# Shaping an antibody against a bacterial biotin carrier protein

The target was the biotin carboxyl carrier protein subunit of a bacterial acetyl-CoA carboxylase. Its binding site spanned several strands and neighboring loops, mixing hydrophobic side chains with charged ones, many of them acidic.

Target sequence: MSEIRAPITGNVWKVLVGEGDAIEVDQMVAILESMKLEIPVESEHAGTVKKVLVRPDDVVTEGDVMVELG

The binder was an antibody Fv, the variable domains of a heavy chain (HC) and a light chain (LC).

Starting sequences: VH: QVQLKQSGPGLVQPSQSLSITCTVSGFSLTDVLIHWVRQSPGKGLEWLGVIWSNGLKYYNTPFTSRLSINKDNSKSQVFFKMNSLQSNDTAIYYCARSLSWLPDYFDYWGQGTLVTVSA VL: DILLTQSPVILSVSPGERVSFSCRASQSVSNRLHWYQQRTNGSPRLLIKYATTLADGIPSRFSGSGSGTDFTLSINSVESEDIADYYCQQAYGAADTFGAGTKLELK

In silico complex, binder last:
Amino acid sequence: MSEIRAPITGNVWKVLVGEGDAIEVDQMVAILESMKLEIPVESEHAGTVKKVLVRPDDVVTEGDVMVELG
Amino acid sequence: QVQLKQSGPGLVQPSQSLSITCTVSGFSLTDVLIHWVRQSPGKGLEWLGVIWSNGLKYYNTPFTSRLSINKDNSKSQVFFKMNSLQSNDTAIYYCARSLSWLPDYFDYWGQGTLVTVSA
Amino acid sequence: DILLTQSPVILSVSPGERVSFSCRASQSVSNRLHWYQQRTNGSPRLLIKYATTLADGIPSRFSGSGSGTDFTLSINSVESEDIADYYCQQAYGAADTFGAGTKLELK
Repeated sequence: MSEIRAPITGNVWKVLVGEGDAIEVDQMVAILESMKLEIPVESEHAGTVKKVLVRPDDVVTEGDVMVELG
Repeated sequence: QVQLKQSGPGLVQPSQSLSITCTVSGFSLTDVLIHWVRQSPGKGLEWLGVIWSNGLKYYNTPFTSRLSINKDNSKSQVFFKMNSLQSNDTAIYYCARSLSWLPDYFDYWGQGTLVTVSA
Repeated sequence: DILLTQSPVILSVSPGERVSFSCRASQSVSNRLHWYQQRTNGSPRLLIKYATTLADGIPSRFSGSGSGTDFTLSINSVESEDIADYYCQQAYGAADTFGAGTKLELK
């Protein structure tokens, strides 16, 4: 089981994937906002989305799991 | 004054490509997102995709295989290209902006480009 | 995609009357719902952002309410310049979506 984690602390602006979606390496899965900057969250893994653990407006801390892949 | 001005031909033959240029003034493309939205009688308003202030792009799923959005910040121009048009792509196409820290809503819109795909 | 259902399709009113426009989302969009006006031959114009906040330059007779799945745009005293189509738009999901619109007419 692979995980996609927050690269930085920030607010979740967009979640671009849902359960069952196929994900490729380097695919953007979310956008965070930190200090008015747009921060892409990209997957280091290919896989199928098992769970999405974040919603728009959530605050995440660097390293938090955002997406689980199956 | 904030303005988005659209260019491009309105008549396109089937299976050809559509190209529209959105030229902006009154702000920098490095401070905004530029979205593309079309409006047709059959499907109403449809969000097509976006180019972010930093150049990242996101396309609505049905259009990922045939849509390309690019920009030239120094020329204040955003380029919309859609391939393989069919008759159901007949619509008014808009560019619209949002501020990069307020990406949810579109505060200024272009005048629209009517695109008709002939038989 | 998140479906936005607007009702009614057409509102017919006399000047000075209060009107309300409904937008219902197929799932919660929090407060990420925005309203636009489109006059004949015009581009959409932002009216309400984040469900309740008037956009710059919009007359105070316009107001918005709701959160989650049920949203309302209101005009407390309709003027002839308000004749237009009205659309809701959500920005909670990955792709933005719009309702099909409500047409405001004068009787």

Nothing was measured in a lab: all structures and outcomes were computational predictions. Each round mutated the best design so far, called the template. Numbering runs sequentially along each chain rather than following an antibody scheme, and residues without an HC or LC label belong to the target.

## The heavy chain around Glu38

Round 1 tested HC S53R and HC L102I. The predicted verdict was a gain. In CDR-H2, the serine had hydrogen-bonded to Glu38. The longer, positive arginine lay against that glutamate, formed a salt bridge with it and reached the Lys36 backbone. In CDR-H3, HC Ile102 made a backbone hydrogen bond to Trp13, where leucine had lacked a steady partner. Either mutation could have helped, and both entered the template.

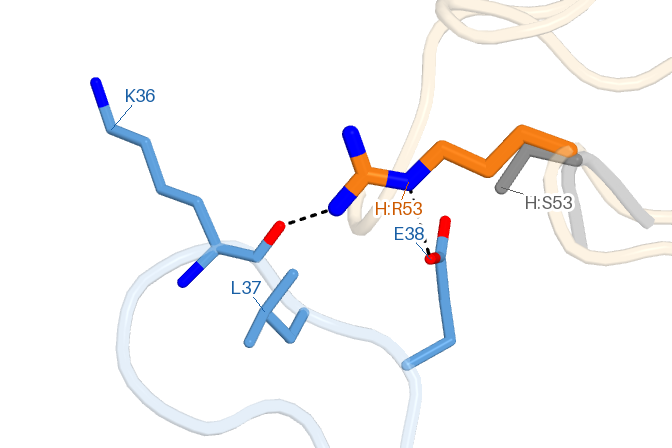
HC S53R, with the old side chain in gray, the new one in orange, and target Lys36, Leu37 and Glu38 in blue. Throughout, dashed lines are the polar contacts of just the one model drawn; the text goes by what most predictions agree on, which may be fewer bonds.

In round 2, the HC W52D variant's predicted binding paralleled the template's, so it was not kept. The tryptophan had rested against Trp13, Ile31 and Glu38, whereas the small aspartate only grazed Met28. HC Trp101 picked up contacts with Trp13, Met28 and Ile31, perhaps compensating for the missing ring.

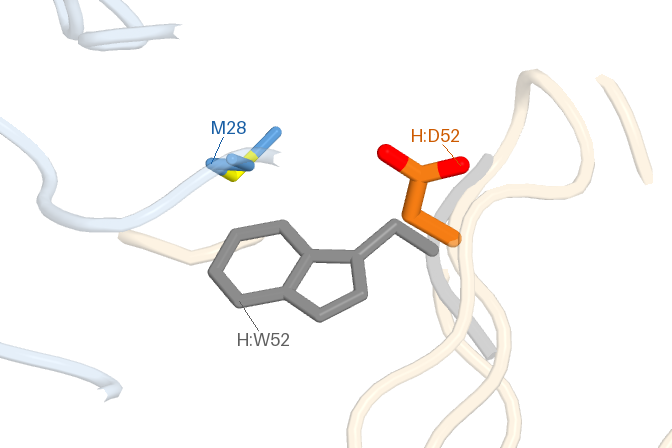
HC W52D near target Met28, with the old binder laid onto the new pose.

## The light chain loops and their neighbors

After HC S100G, LC R32K and LC G93D in round 3, the binder was predicted to hold on far more loosely than the template. HC Ser100 had hydrogen-bonded to Glu38, LC Arg32 had engaged Asp57 and the Trp13 backbone, and the LC Gly93 backbone had bonded to Lys14. The variant could not be placed reliably, leaving the cause unresolved.

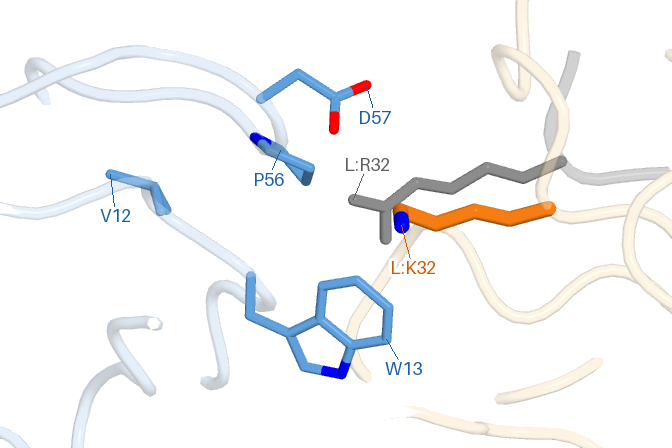
LC R32K with target Val12, Trp13, Pro56 and Asp57.

Round 4's LC Y92D and LC A94G left the binder with much weaker expected binding. These CDR-L3 positions had packed against Pro56 and Leu16, respectively. Removing their nonpolar surface may have been costly, but no dependable pose emerged to confirm it.

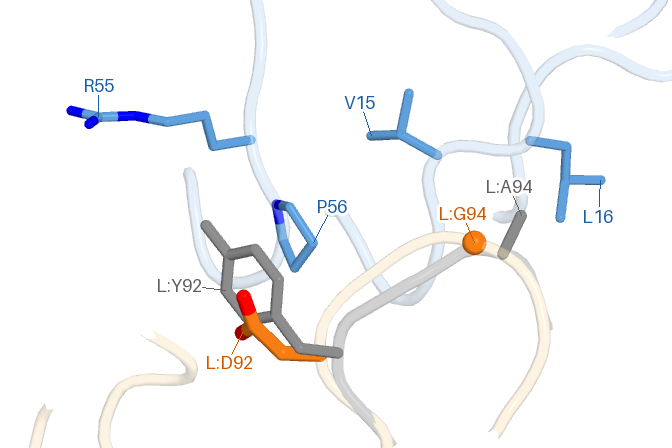
LC A94G and LC Y92D laid onto the earlier pose, beside target Val15, Leu16, Arg55 and Pro56.

Round 5 combined HC S100R, HC D104N and LC A94V. The computed verdict was a large loss. The arginine gave up serine's hydrogen bond to Glu38, and the neutral asparagine could not keep aspartate's salt bridge with Lys14. Valine retained Leu16 and added Val17, apparently too little to offset the lost polar contacts.

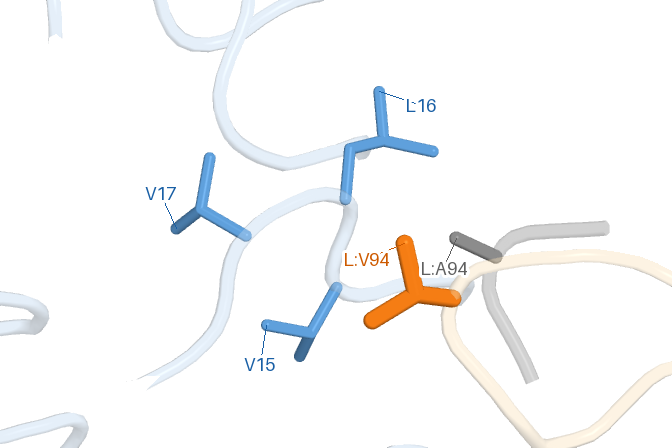
LC A94V with target Val15, Leu16 and Val17.

In round 6, the variant with LC R32F and LC Y92F fell far short of the template in predicted binding. Phenylalanine could not reproduce the arginine's salt bridge to Asp57, and it also lacked the hydroxyl of the tyrosine beside Pro56. Either might have mattered, but the pose was too uncertain to tell.

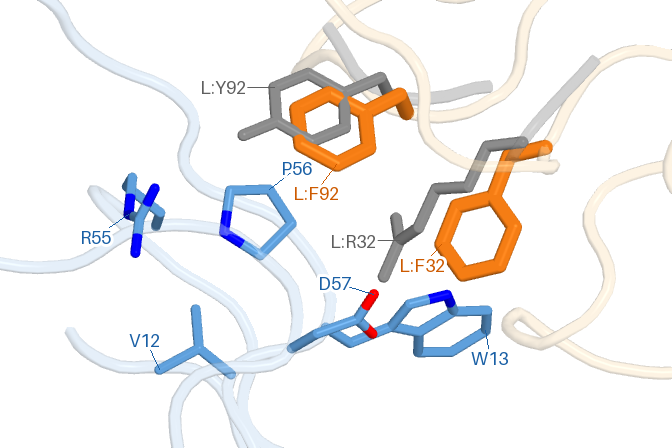
LC R32F and LC Y92F with target Trp13, Pro56 and Asp57.

## CDR-H2, from Leu16 to Glu38

After HC Y58W, HC P103H and LC S30T in round 7, the modelled grip was about as tight as the template's. The tryptophan kept tyrosine's Leu16 packing and added a hydrogen bond to that residue's backbone, but lost Met28, plausibly an even trade. The other two positions had little target contact before or after. The template stayed.

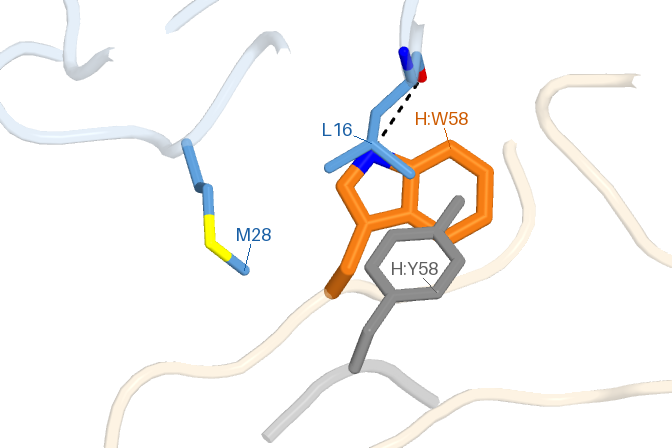
HC Y58W with target Leu16 and Met28.

Round 8's HC R53D and LC G93D were predicted to leave binding far weaker. No reliable pose was found. Replacing Glu38's positive partner with an acid could have caused repulsion, while adding a side chain to LC Gly93 could have disturbed its backbone bond to Lys14.

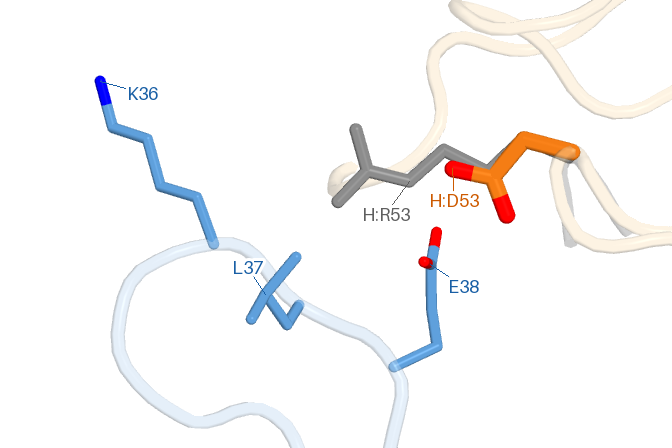
HC R53D laid onto the earlier pose, beside target Lys36, Leu37 and Glu38.

Round 9 tried HC W52D, HC R53S and HC L56W. The predicted verdict was a gain, and all three were carried forward. The pose shifted, with HC Trp56 covering Leu16 and Met28 where leucine had touched Pro40. HC Trp101 settled against Lys14 and Leu16. The aspartate surrendered the old ring's packing, and the serine lost arginine's salt bridge, so the new hydrophobic contacts may have outweighed both losses.

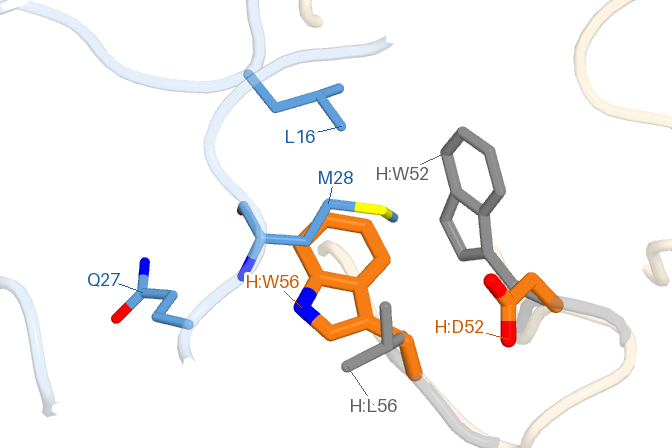
HC L56W and HC W52D near target Leu16, Gln27 and Met28, with the old binder laid onto the new pose.

In round 10, the variant carrying HC S53R and HC P103D outperformed the template in predicted binding and replaced it. Arginine restored the Glu38 salt bridge where serine had made no lasting contact. Neither proline nor aspartate at HC 103 steadily touched the target, making the bridge the likelier explanation, though it was not tested alone.

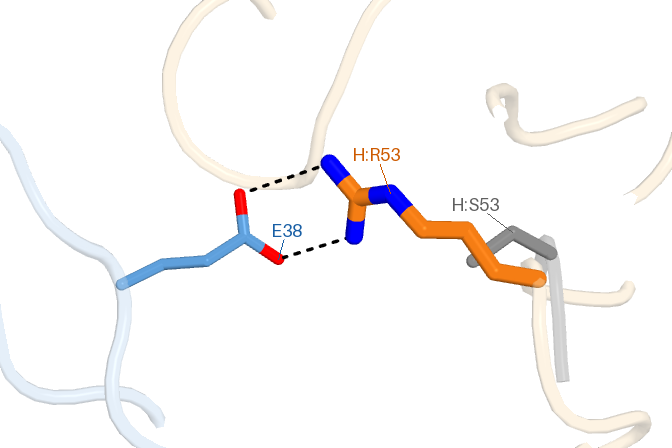
HC S53R with target Glu38.

## The loops around Trp13 and Lys14

After LC R32T and LC G93W in round 11, the binder was expected to hold on much more loosely. The short threonine lost all of arginine's contacts with Trp13 and Asp57. Tryptophan merely brushed Arg55, and glycine's backbone bond to Lys14 disappeared. The pose also moved, drawing HC Trp101 off Leu16, which suggested disruption beyond the light chain.

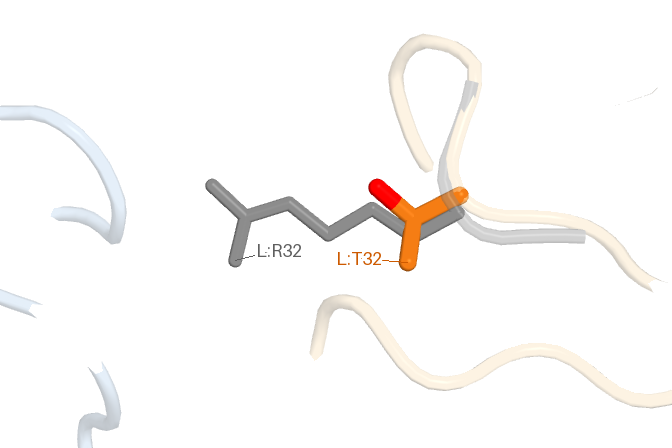
LC R32T, with the old binder laid onto the new pose and no target residue close enough to draw.

Round 12's HC S100G and LC A94S left the binder with tighter predicted binding, and both joined the template. The glycine only skimmed Glu38, as serine had. LC Ser94 exchanged alanine's Leu16 packing for a hydrogen bond to the Val15 backbone. Meanwhile, HC Trp56 moved from Met28 to Glu24, Asp26 and Gln27, and LC Ser30 and LC Arg32 released Asp57. With so much rearranged, neither mutation could be credited alone.

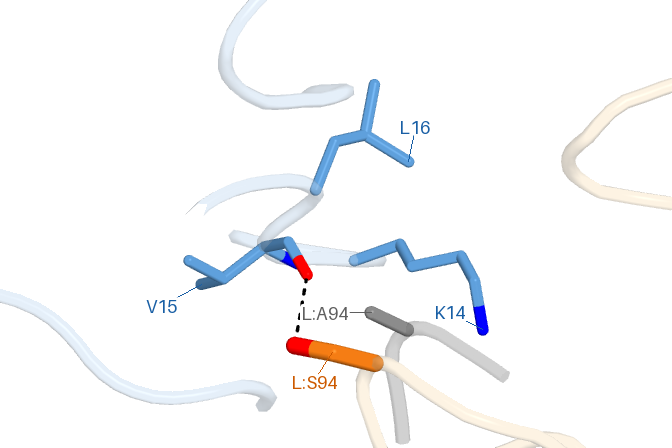
LC A94S with target Lys14, Val15 and Leu16.

Round 13 paired LC R32Y with LC Y92F. The computed verdict was a large loss. The new tyrosine touched Trp13 and bonded to Asp57, but dropped arginine's hydrogen bond to the Trp13 backbone. Phenylalanine stayed against Pro56 without the old tyrosine's bonds to Asp57 and the Pro56 backbone. Aromatic packing seemed a poor substitute for that polar network.

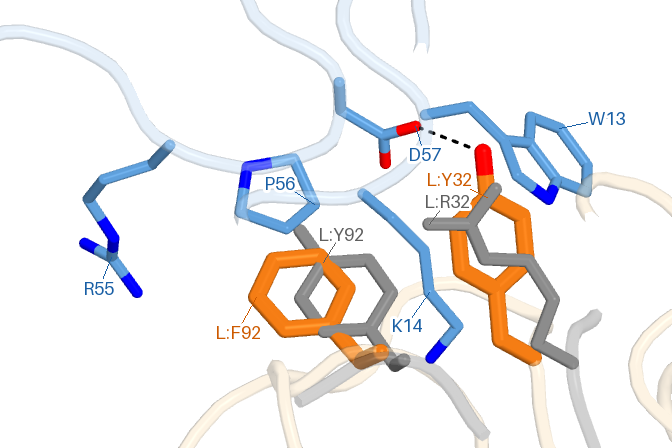
LC Y92F and LC R32Y with target Trp13, Pro56 and Asp57.

In round 14, the variant with HC I102L and LC S94A roughly matched the template's predicted binding and was set aside. Leucine kept isoleucine's packing against Trp13, Glu33 and Glu38, adding Lys36 and a backbone bond to Glu38. Alanine traded the Val15 hydrogen bond back for Leu16 packing. These conservative swaps may have been harmless, or may have cancelled out.

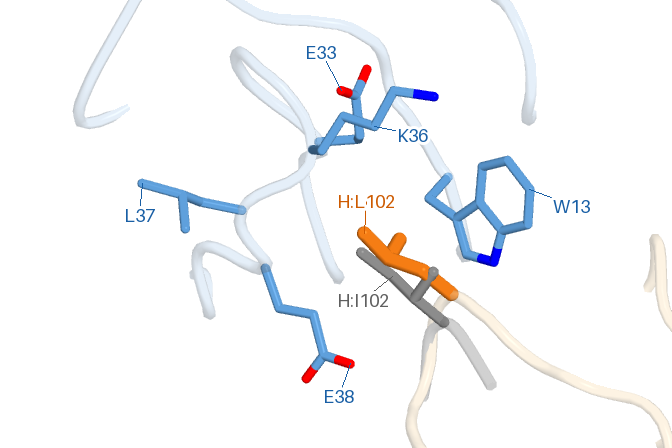
HC I102L with target Trp13, Glu33, Lys36 and Glu38.

After HC R53K, HC I102E and LC S94Y in round 15, the modelled hold was far looser than the template's. Lysine, although positive, did not maintain the Glu38 salt bridge. Glutamate still lay against Trp13 and Glu38, but brought a negative charge beside the latter. Tyrosine swapped the Val15 bond for one to Asp21 and spread over Leu16, Val17 and Gly18. Poorer charge matching around Glu38 plausibly outweighed those additions.

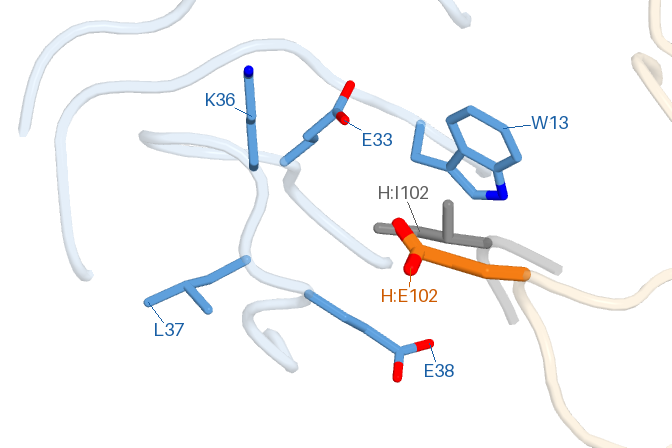
HC I102E with target Trp13, Glu33, Lys36 and Glu38.

Round 16's HC D104Y was predicted to leave the binder attached more tightly, and it was kept. In this template, the aspartate only grazed Trp13 and had no salt bridge with Lys14. Tyrosine packed against Lys14, whose long hydrocarbon stem probably suited an aromatic ring. HC Tyr58 also gained Val17 and Gln27, although LC Tyr92 lost its hydrogen bonds.

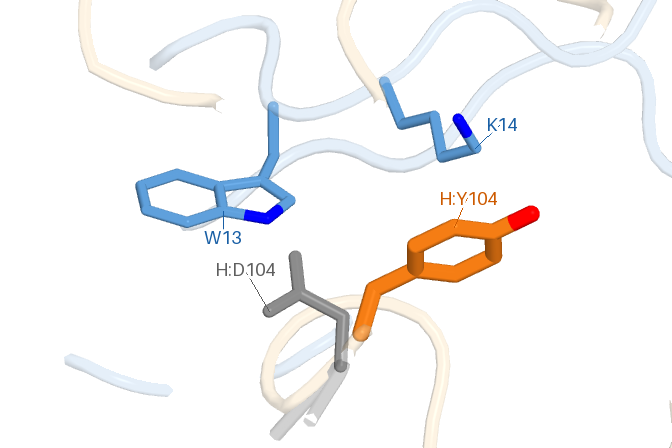
HC D104Y with target Trp13 and Lys14.

## CDR-L3 at Pro56

Round 17 tested LC Y92T alone. The predicted verdict was a large loss. Threonine contacted Pro56 just as tyrosine had, so the contacts did not explain the drop. The larger side chain may have helped support the loop's shape.

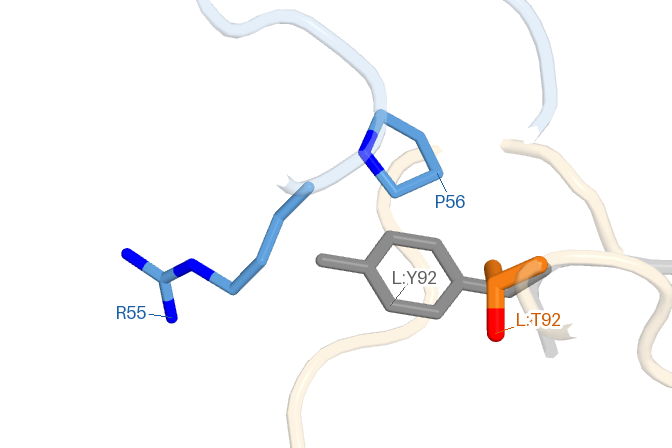
LC Y92T with target Arg55 and Pro56.

## The interface as a whole

The best design came from round 16, with far better predicted binding than the start. It carried HC W52D, S53R, L56W, S100G, L102I, P103D and D104Y, along with LC A94S.

Final sequences: VH: QVQLKQSGPGLVQPSQSLSITCTVSGFSLTDVLIHWVRQSPGKGLEWLGVIDRNGWKYYNTPFTSRLSINKDNSKSQVFFKMNSLQSNDTAIYYCARSLGWIDYYFDYWGQGTLVTVSA VL: DILLTQSPVILSVSPGERVSFSCRASQSVSNRLHWYQQRTNGSPRLLIKYATTLADGIPSRFSGSGSGTDFTLSINSVESEDIADYYCQQAYGSADTFGAGTKLELK

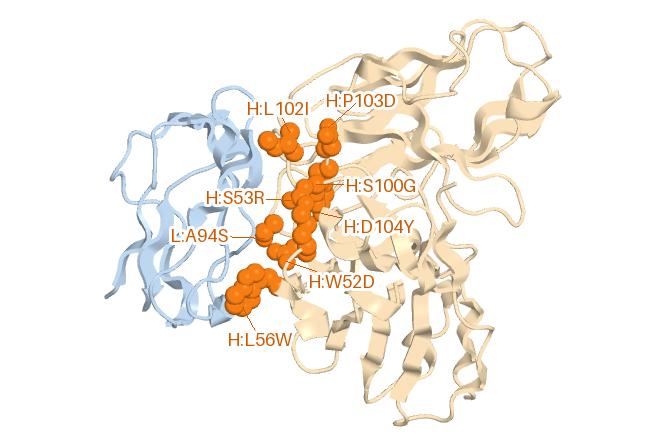
The final complex, with the target in pale blue, the binder in pale orange and side chains that differ from the start as orange spheres.

On the heavy chain, the predictions favored broad aromatic coverage. HC Trp101 lay across Lys14, Leu16, Met28, Ile31 and Glu38, supported by HC Tyr104 at Lys14 and by HC Trp56 and HC Tyr58 around Gln27. Near Glu38, they favored arginine at HC 53 and an aliphatic residue, isoleucine or leucine, at HC 102. Combinations placing an acid at either position fared much worse, although aspartates were tolerated at HC 52 and HC 103, where they made little contact.

On the light chain, the predictions favored preserving the starting contacts: LC Arg32 at Trp13 and Asp57, LC Tyr92 at Pro56, and LC Gly93 at Lys14, which also bonded to LC Ala91 and LC Asp96. A small serine or alanine suited LC 94. The substitutions to avoid were those at LC 32, 92 and 93. Every variant that changed one of them had far weaker predicted binding, though only LC Tyr92 was tested on its own.